Substitutions in a minibinder against bacterial ribosomal protein uL13

The starting design was a helical, 78-residue minibinder set against uL13, a protein of the large ribosomal subunit. All structures and effects described here were computed predictions, and real binding may differ.

Target sequence: MTTIERQTHKLDATDQILGRLATKIATLLRGRHKSSFVYHQDCGDAVIIANAKAIKVTGKKLAQKTYYRHSGYPGNLKEITLETMLEKHPDRVITLAVRNMLPKNRLRQHWMKRLTFKNDSNG

Starting design: DEEDEEEVEKIVERLLEIAEKDKKEYKKAAKEVAEEYELDGLLEELEEFDENSEDAEVDIKIFTLVIGEMILFKLENQ

Predicted starting complex, target first:
């Protein structure tokens, strides 16, 4: 009977580009880096992300841009920036990106359960 | 590539404009964008998105940020 050995990988999100980091995480969760990889068997590893708040995006200008929306009130222009989502919800941002990098199948929920964040609650 | 970033910026701006007007239309438009760029994981998350929740505006910002970044990532790698 084949025994599945799972490793735990600790990755630092500091200065990592979201798309590149998400691809790496997806590879590790899926076990595609292993020579024993098979599509129908969950052979993936666990991944722990440190410093999620320090994640970077390719579209830095896009995330930092102020978007103006007219709410129907004269003189009341609403300003929106997306960058704050990297500060307030970095784990959700990374999780969503990683899920997008994984193939659509029943194993994905198991892979996603092995993605965790080292959040010391203090940041 | 600045040309790709500018193209995606217009998509993001349009999605945010739609969201301000009607969150149901945002969900519909965001799903169409995700389908166009083959963002299957995002499409599934958007299908479960509750546009009527009190947290819908935060969720919209997170979705829009990730959509933009994933499109840029795909354009860079294709």
């Amino acid at each position: 009977m084949t025994t599945i050995e799972r490793q735990t990988h600790k990755l630092d999100a500091t200065d990592q580009i979201l798309g590149r980091l998400a691809t790496k995480i997806a590879t590790l969760l899926r076990g595609r880096h292993k020579s024993s990889f098979v599509y129908h068997q969950d052979c993936g590893d666990a991944v722990i992300i440190a410093n999620a708040k320090a994640i970077k995006v390719t579209g830095k200008k896009l995330a930092q841009k102020t978007y103006y929306r007219h709410s129907g009130y004269p003189g009341n222009l609403k300003e929106i920036t997306l960058e704050t989502m990297l500060e307030k919800h970095p784990d959700r941002v990374i999780t969503l990106a990683v899920r997008n990098m994984l193939p659509k199948n029943r194993l994905r929920q198991h892979w996603m359960k092995r993605l965790t964040f080292k959040n010391d609650s203090n940041g | 590539d600045e040309e790709d970033e500018e193209e995606v910026e217009k998509i993001v701006e349009r999605l945010l404009e739609i969201a301000e007007k009607d969150k149901k239309e945002y969900k519909k438009a965001a799903k169409e964008v995700a389908e166009e760029y083959e963002l299957d994981g995002l499409l599934e998350e958007l299908e479960e998105f509750d546009e009527n929740s009190e947290d819908a505006e935060v969720d919209i910002k997170i979705f829009t940020l990730v959509i933009g970044e994933m499109i840029l990532f795909k354009l860079e790698n294709q």

The binder's helix 4 laid I62, L65, V66 and M70 along a hydrophobic surface including target L18, L82, M85, V93, L96 and M101. Helix 3 met target N100 and paired E44 and E45 with nearby basic residues, while helix 1 lay across target L62, K65, Y67 and R69. Each mutant was made from the best design so far, called the parent, and its substitutions were carried forward only where stated.

1. E13N, E20K and V58E replaced two glutamates salt-bridged to target K65 and R69, and a valine against target H89. Predicted binding trailed the parent's by a wide margin, and no reliable pose emerged. Losing both bridges may have contributed, but the substitutions could not be judged separately.

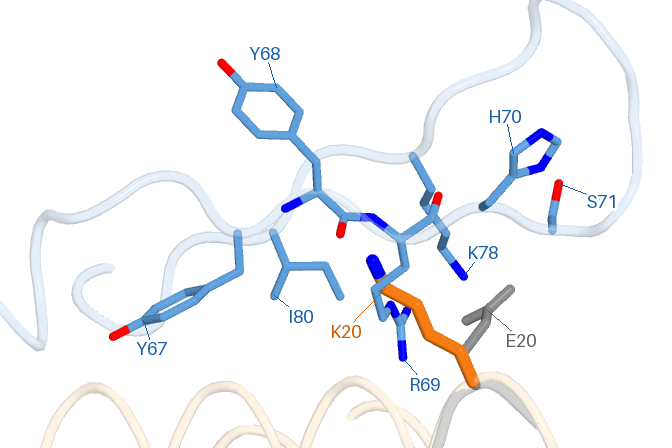
E20K overlaid on the parent's pose, with the old side chain gray, the new one orange and target residues, including Y67 and R69, blue. The close-ups each come from a single predicted structure, whose polar contacts are dashed; some don't hold up in repeat predictions, and the text doesn't count them.

2. E20K and L42T changed the partner of target R69 and a leucine touching target L96 and N100. The modelled mutant associated far less readily than the parent. It had no dependable pose, so contacts could not explain the loss.

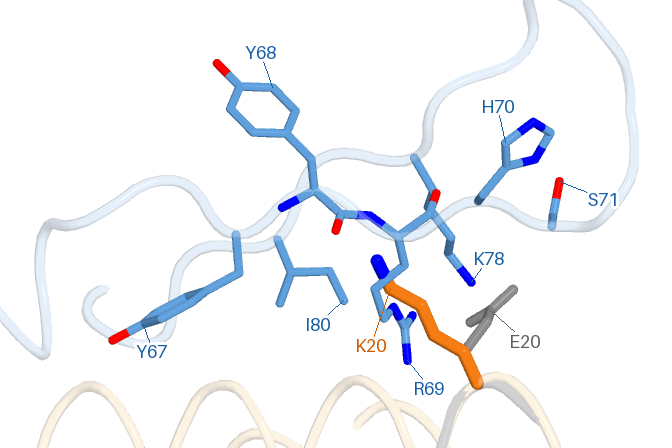
E20K placed on the parent's pose near target Y67, Y68 and R69.

3. L42Q altered the same leucine, and I62M an isoleucine nestled against target M85, H89 and R92. The pair was predicted to leave the binder holding much less tightly. Its placement was uncertain, though disturbing two hydrophobic contacts at once was a plausible cause.

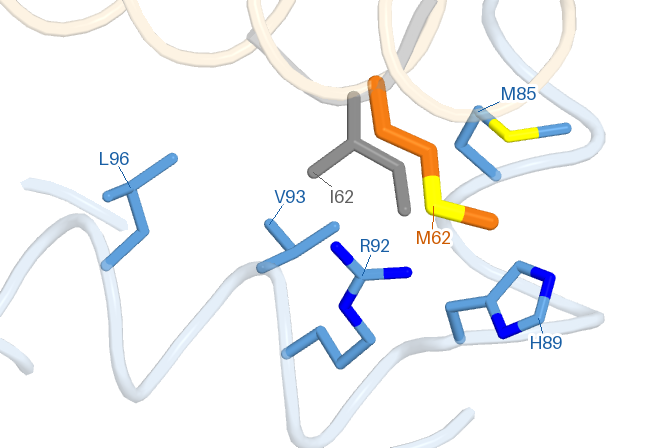
I62M overlaid on the parent's pose beside target M85, H89 and R92.

4. V58I and I62M, both beside target H89, came with M70F, where methionine had touched target L18, A97 and M101. Computed association seemed to deteriorate sharply. I58 added target M85, but M62 exchanged target M85 and H89 for V93, and F70 exchanged target L18 for N100. All three stayed hydrophobic, suggesting that shape mattered here.

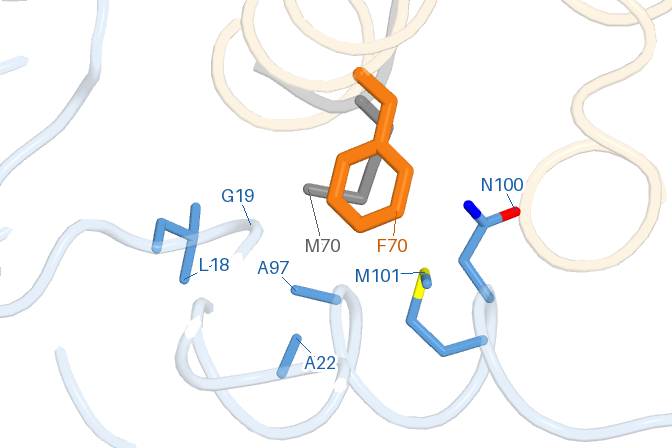
M70F among target L18, A97, N100 and M101.

5. L42T replaced the leucine on target L96 and N100, and E69Q a glutamate that lay against target L18 and V57 while hydrogen-bonding to target T58 and G59. Incorporating both was expected to boost affinity, and this mutant became the parent. T42 left target L96 but added a side-chain hydrogen bond to target N100, while Q69 stayed bonded to target T58. Either the new bond or the lower cost of burying a neutral amide could have helped.

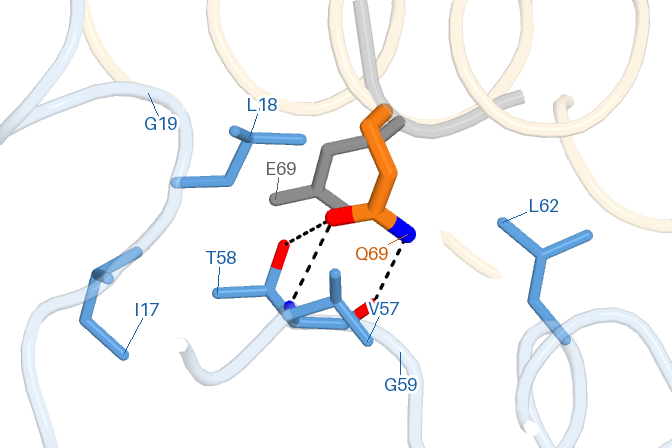
E69Q beside target L18, V57, T58 and G59.

6. L16W, L39W and D40Q changed a leucine on target Y67 and two residues that only grazed the region around target N100. Modelled binding fell far short of the parent's. W16 still met target Y67, W39 reached target N100, and Q40 touched target K104. These contacts did not explain the loss, although two tryptophans may have been hard to accommodate.

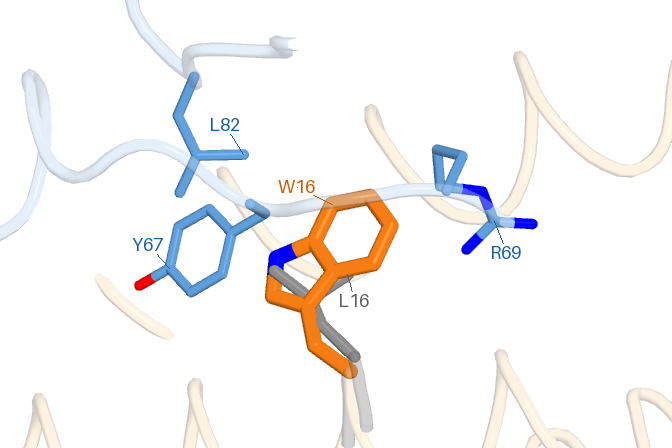
L16W near target Y67, R69 and L82.

7. E5W and V12F changed residues resting on target G59 and L62, and Q69M the glutamine bonded to target T58. The mutant was predicted to associate much less readily than the parent, with no trustworthy pose. Methionine could not replace the amide's hydrogen bonds, and the aromatic rings may have crowded helix 1.

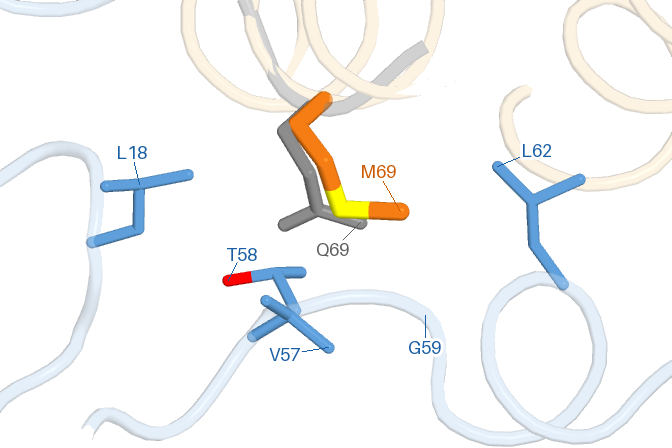
Q69M placed on the parent's pose near target L18, V57 and T58.

8. I62M and M70F replaced the isoleucine on target H89 and R92 and the methionine on target L18, A97, N100 and M101. By prediction, they left the binder bound far less tightly. As in mutant 4, M62 lost target H89 and F70 lost target L18, even though M62 now reached target M85 and L96. The pair was thus unfavorable without V58I, probably through poorer fit, but neither was tested alone.

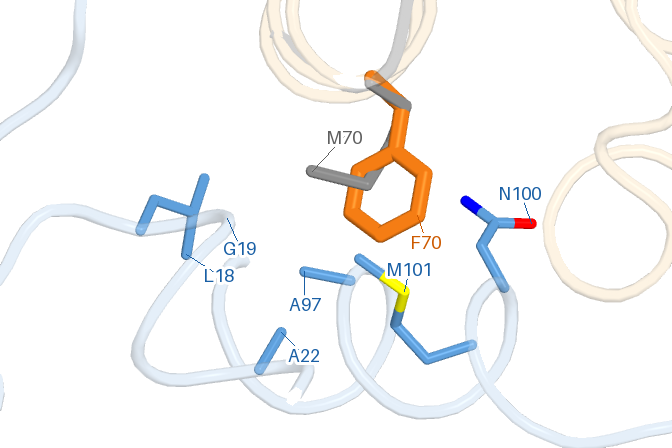
M70F beside target L18, A97 and M101.

9. E13N changed a salt-bridge partner of target K65, G41A a glycine whose backbone bonded to target N100, and K61M a lysine lying on target I80, L82 and M85. Modelled association improved, and all three passed into the new parent. N13 still touched target K65, A41 added packing against target R99 and N100, and M61 added target Y67. Methionine plausibly suited that greasy patch better than a charged side chain, and alanine may also have steadied helix 3.

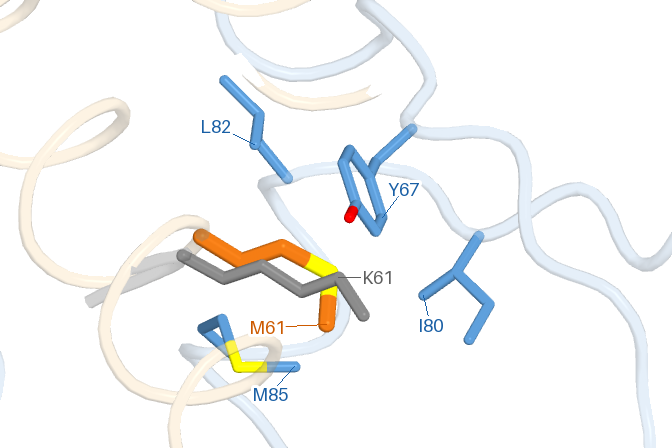
Binder K61M among target Y67, I80, L82 and M85.

10. K10R changed a residue without lasting target contact, V12A a valine on target L62 and K65, and V58E the valine on target H89. Together they were expected to leave affinity about unchanged, so the parent stayed. A12 only brushed target L62, while E58 formed a salt bridge with target K88 and a hydrogen bond to target H89. Polar gains may have offset lost packing.

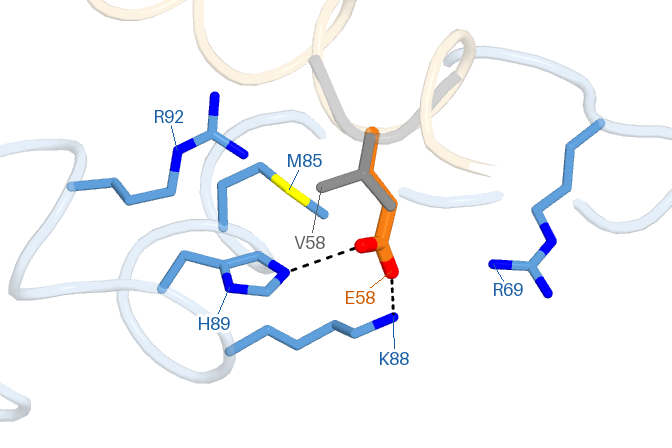
V58E near target K88 and H89.

11. E20K, V58E and M61L replaced a glutamate now against target Y67 and Y68, the valine on target H89, and the methionine in the patch around target L82. Predicted binding resembled that of the parent, which was retained. K20 lost target Y68, E58 again paired with target K88, and L61 kept all of methionine's partners. That patch apparently accepted either aliphatic side chain.

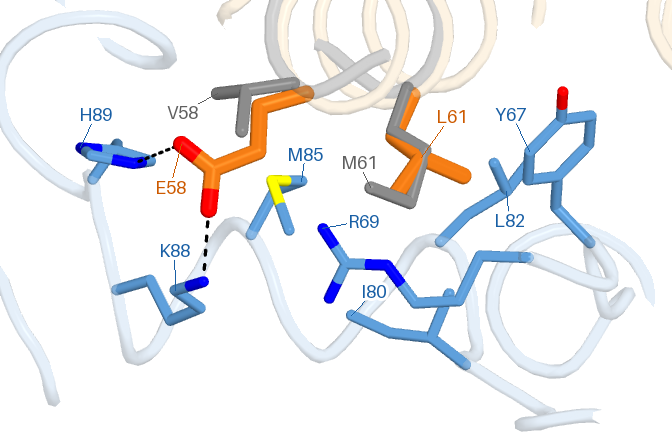
M61L and V58E with target Y67, I80, L82, M85, K88 and H89.

12. A41V, E45D and V66M altered the alanine against target R99 and N100, a glutamate bridged to target R99, and the valine on target V93 and L96. The computed mutant associated far less readily than the parent and could not be placed with confidence. Larger side chains at 41 and 66 may not have fitted, and aspartate shortened the acid's reach.

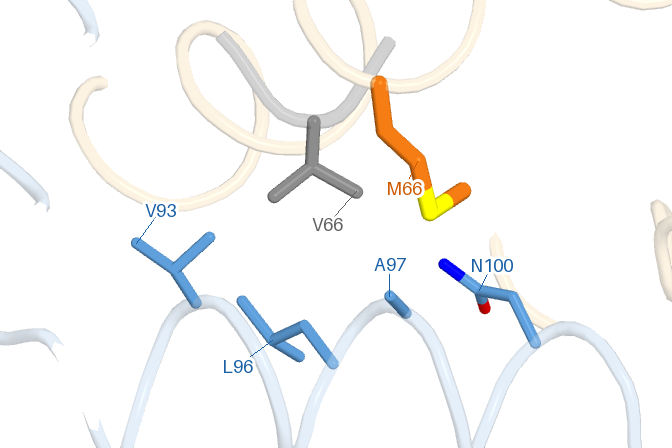
V66M overlaid on the parent's pose near target V93, L96 and A97.

13. E44F removed a glutamate bridged to target R99, K104 and R108, while L65I and L72F changed leucines on target L82, L86 and V93 and on target T58, respectively. The set was predicted to loosen binding. F44 found no steady partner, whereas I65 and F72 kept theirs. The lost salt bridges were the likeliest cause, despite a new one between binder D40 and target R108.

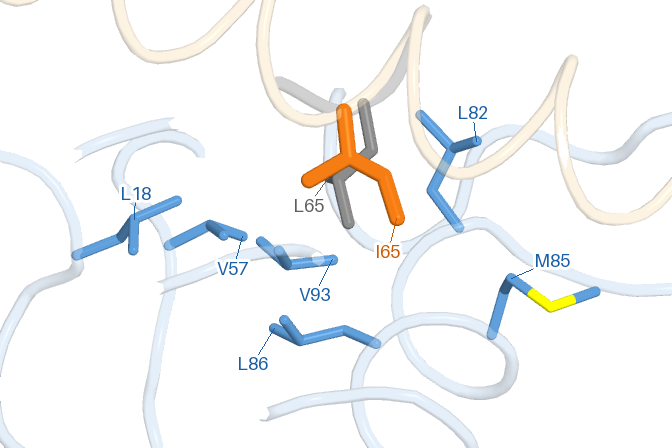
L65I among target L82, M85, L86 and V93.

14. T42D, E57M and I62L replaced the threonine bonded to target N100, a glutamate touching target Y67 and bridged to target R69, and the isoleucine on target M85, H89 and R92. Modelled association deteriorated greatly, and the binder shifted. D42 paired with target R108 instead, M57 touched target R69 without a bridge, and binder L62 traded target H89 for L96. Several anchors changed together, which probably moved the binder.

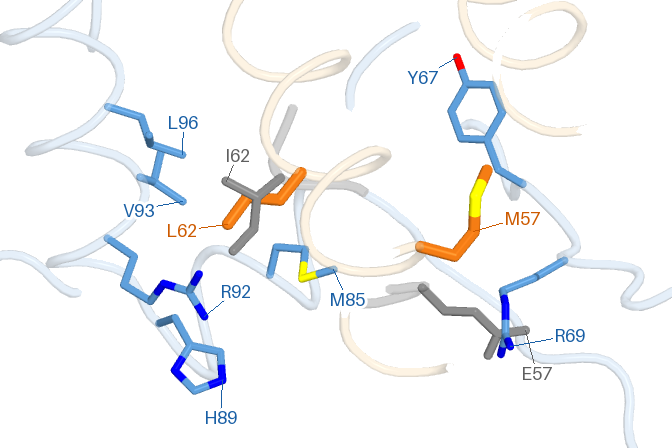
I62L and E57M with target Y67, R69, M85, H89 and R92.

15. E45R and E57I changed the acidic partners of target R99 and R69, and V66H the valine on target V93 and L96. Incorporating them was expected to reduce affinity. R45 put a positive charge beside target R99, I57 kept its packing without the salt bridge, and H66 exchanged target V93 for N100. Repulsion and a polar ring on a hydrophobic surface were both plausible costs.

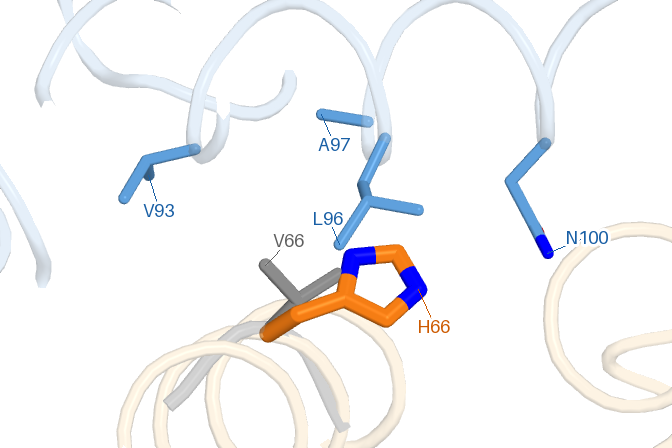
V66H beside target V93, L96 and N100.

16. D59S and V66A shortened an aspartate bridged to target R92 and the valine on target V93 and L96. Computed binding lagged far behind the parent's. S59 hardly reached target R92, and A66 retained only target L96. Both side chains were probably too small for their roles, and serine also lacked the charge.

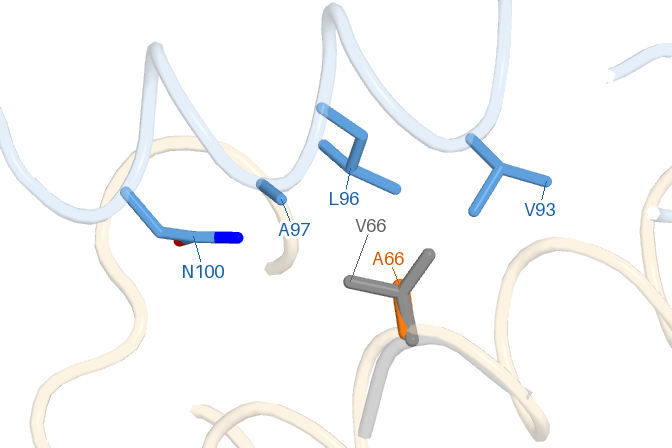
V66A near target V93, L96 and A97.

17. E9A and E20K replaced glutamates lying against target K61 and K65 and against target Y67 and Y68. The mutant was predicted to associate about as readily as the parent, which was kept. A9 made little contact and K20 lost the hydrogen bond to the backbone of target Y68, but binder E5 and E6 engaged target K61, perhaps compensating.

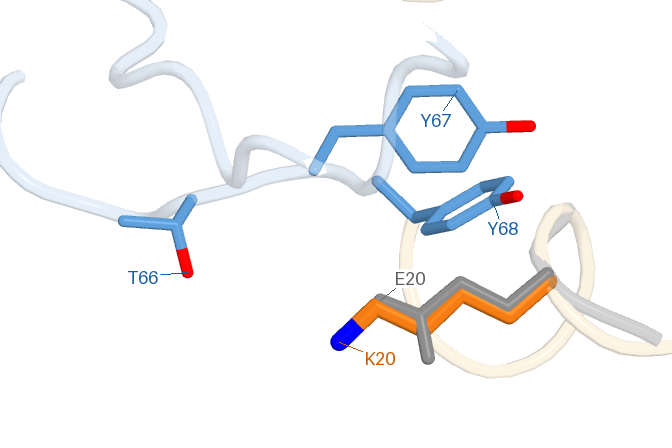
E20K beside target T66, Y67 and Y68.

The best design overall was mutant 9, carrying E13N, G41A, L42T, K61M and E69Q. Its interface was modelled with confidence, and its predicted binding was far better than the starting design's.

Final design: DEEDEEEVEKIVNRLLEIAEKDKKEYKKAAKEVAEEYELDATLEELEEFDENSEDAEVDIMIFTLVIGQMILFKLENQ

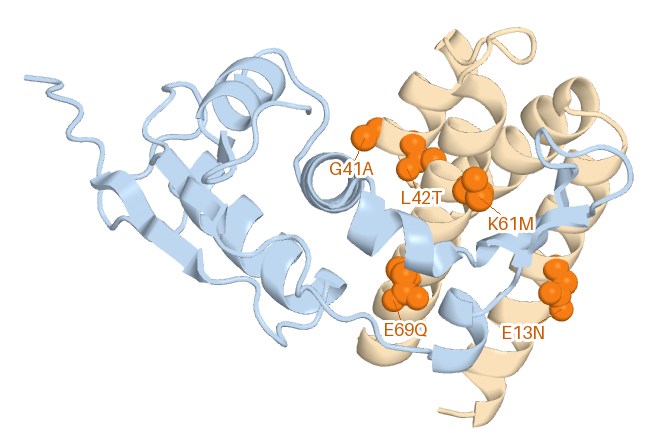
The final complex, with the target pale blue, the binder pale orange and side chains that differ from the start as orange spheres.

The predictions favored a closely fitted hydrophobic face on binder helix 4: methionine or leucine at 61, with I62, L65, V66 and M70 retained. Every mutant that changed I62 or V66 fared worse, though always with other substitutions present. They also favored neutral Q69 bonding to target T58, and small A41 and polar T42 at target N100. Around that core, they favored acids at binder 44, 45, 57 and 59, facing target R99, K104, R108, R69 and R92.

Binder positions 9, 10, 20 and 58 looked more forgiving, and 12 accepted alanine, but only on the final parent was this seen: both E20K mutants of the starting design lost a reliable pose. The predictions argued against combinations that put bulky aromatics on helix 1, reshaped the helix 4 core, or removed or reversed the acidic charges flanking it.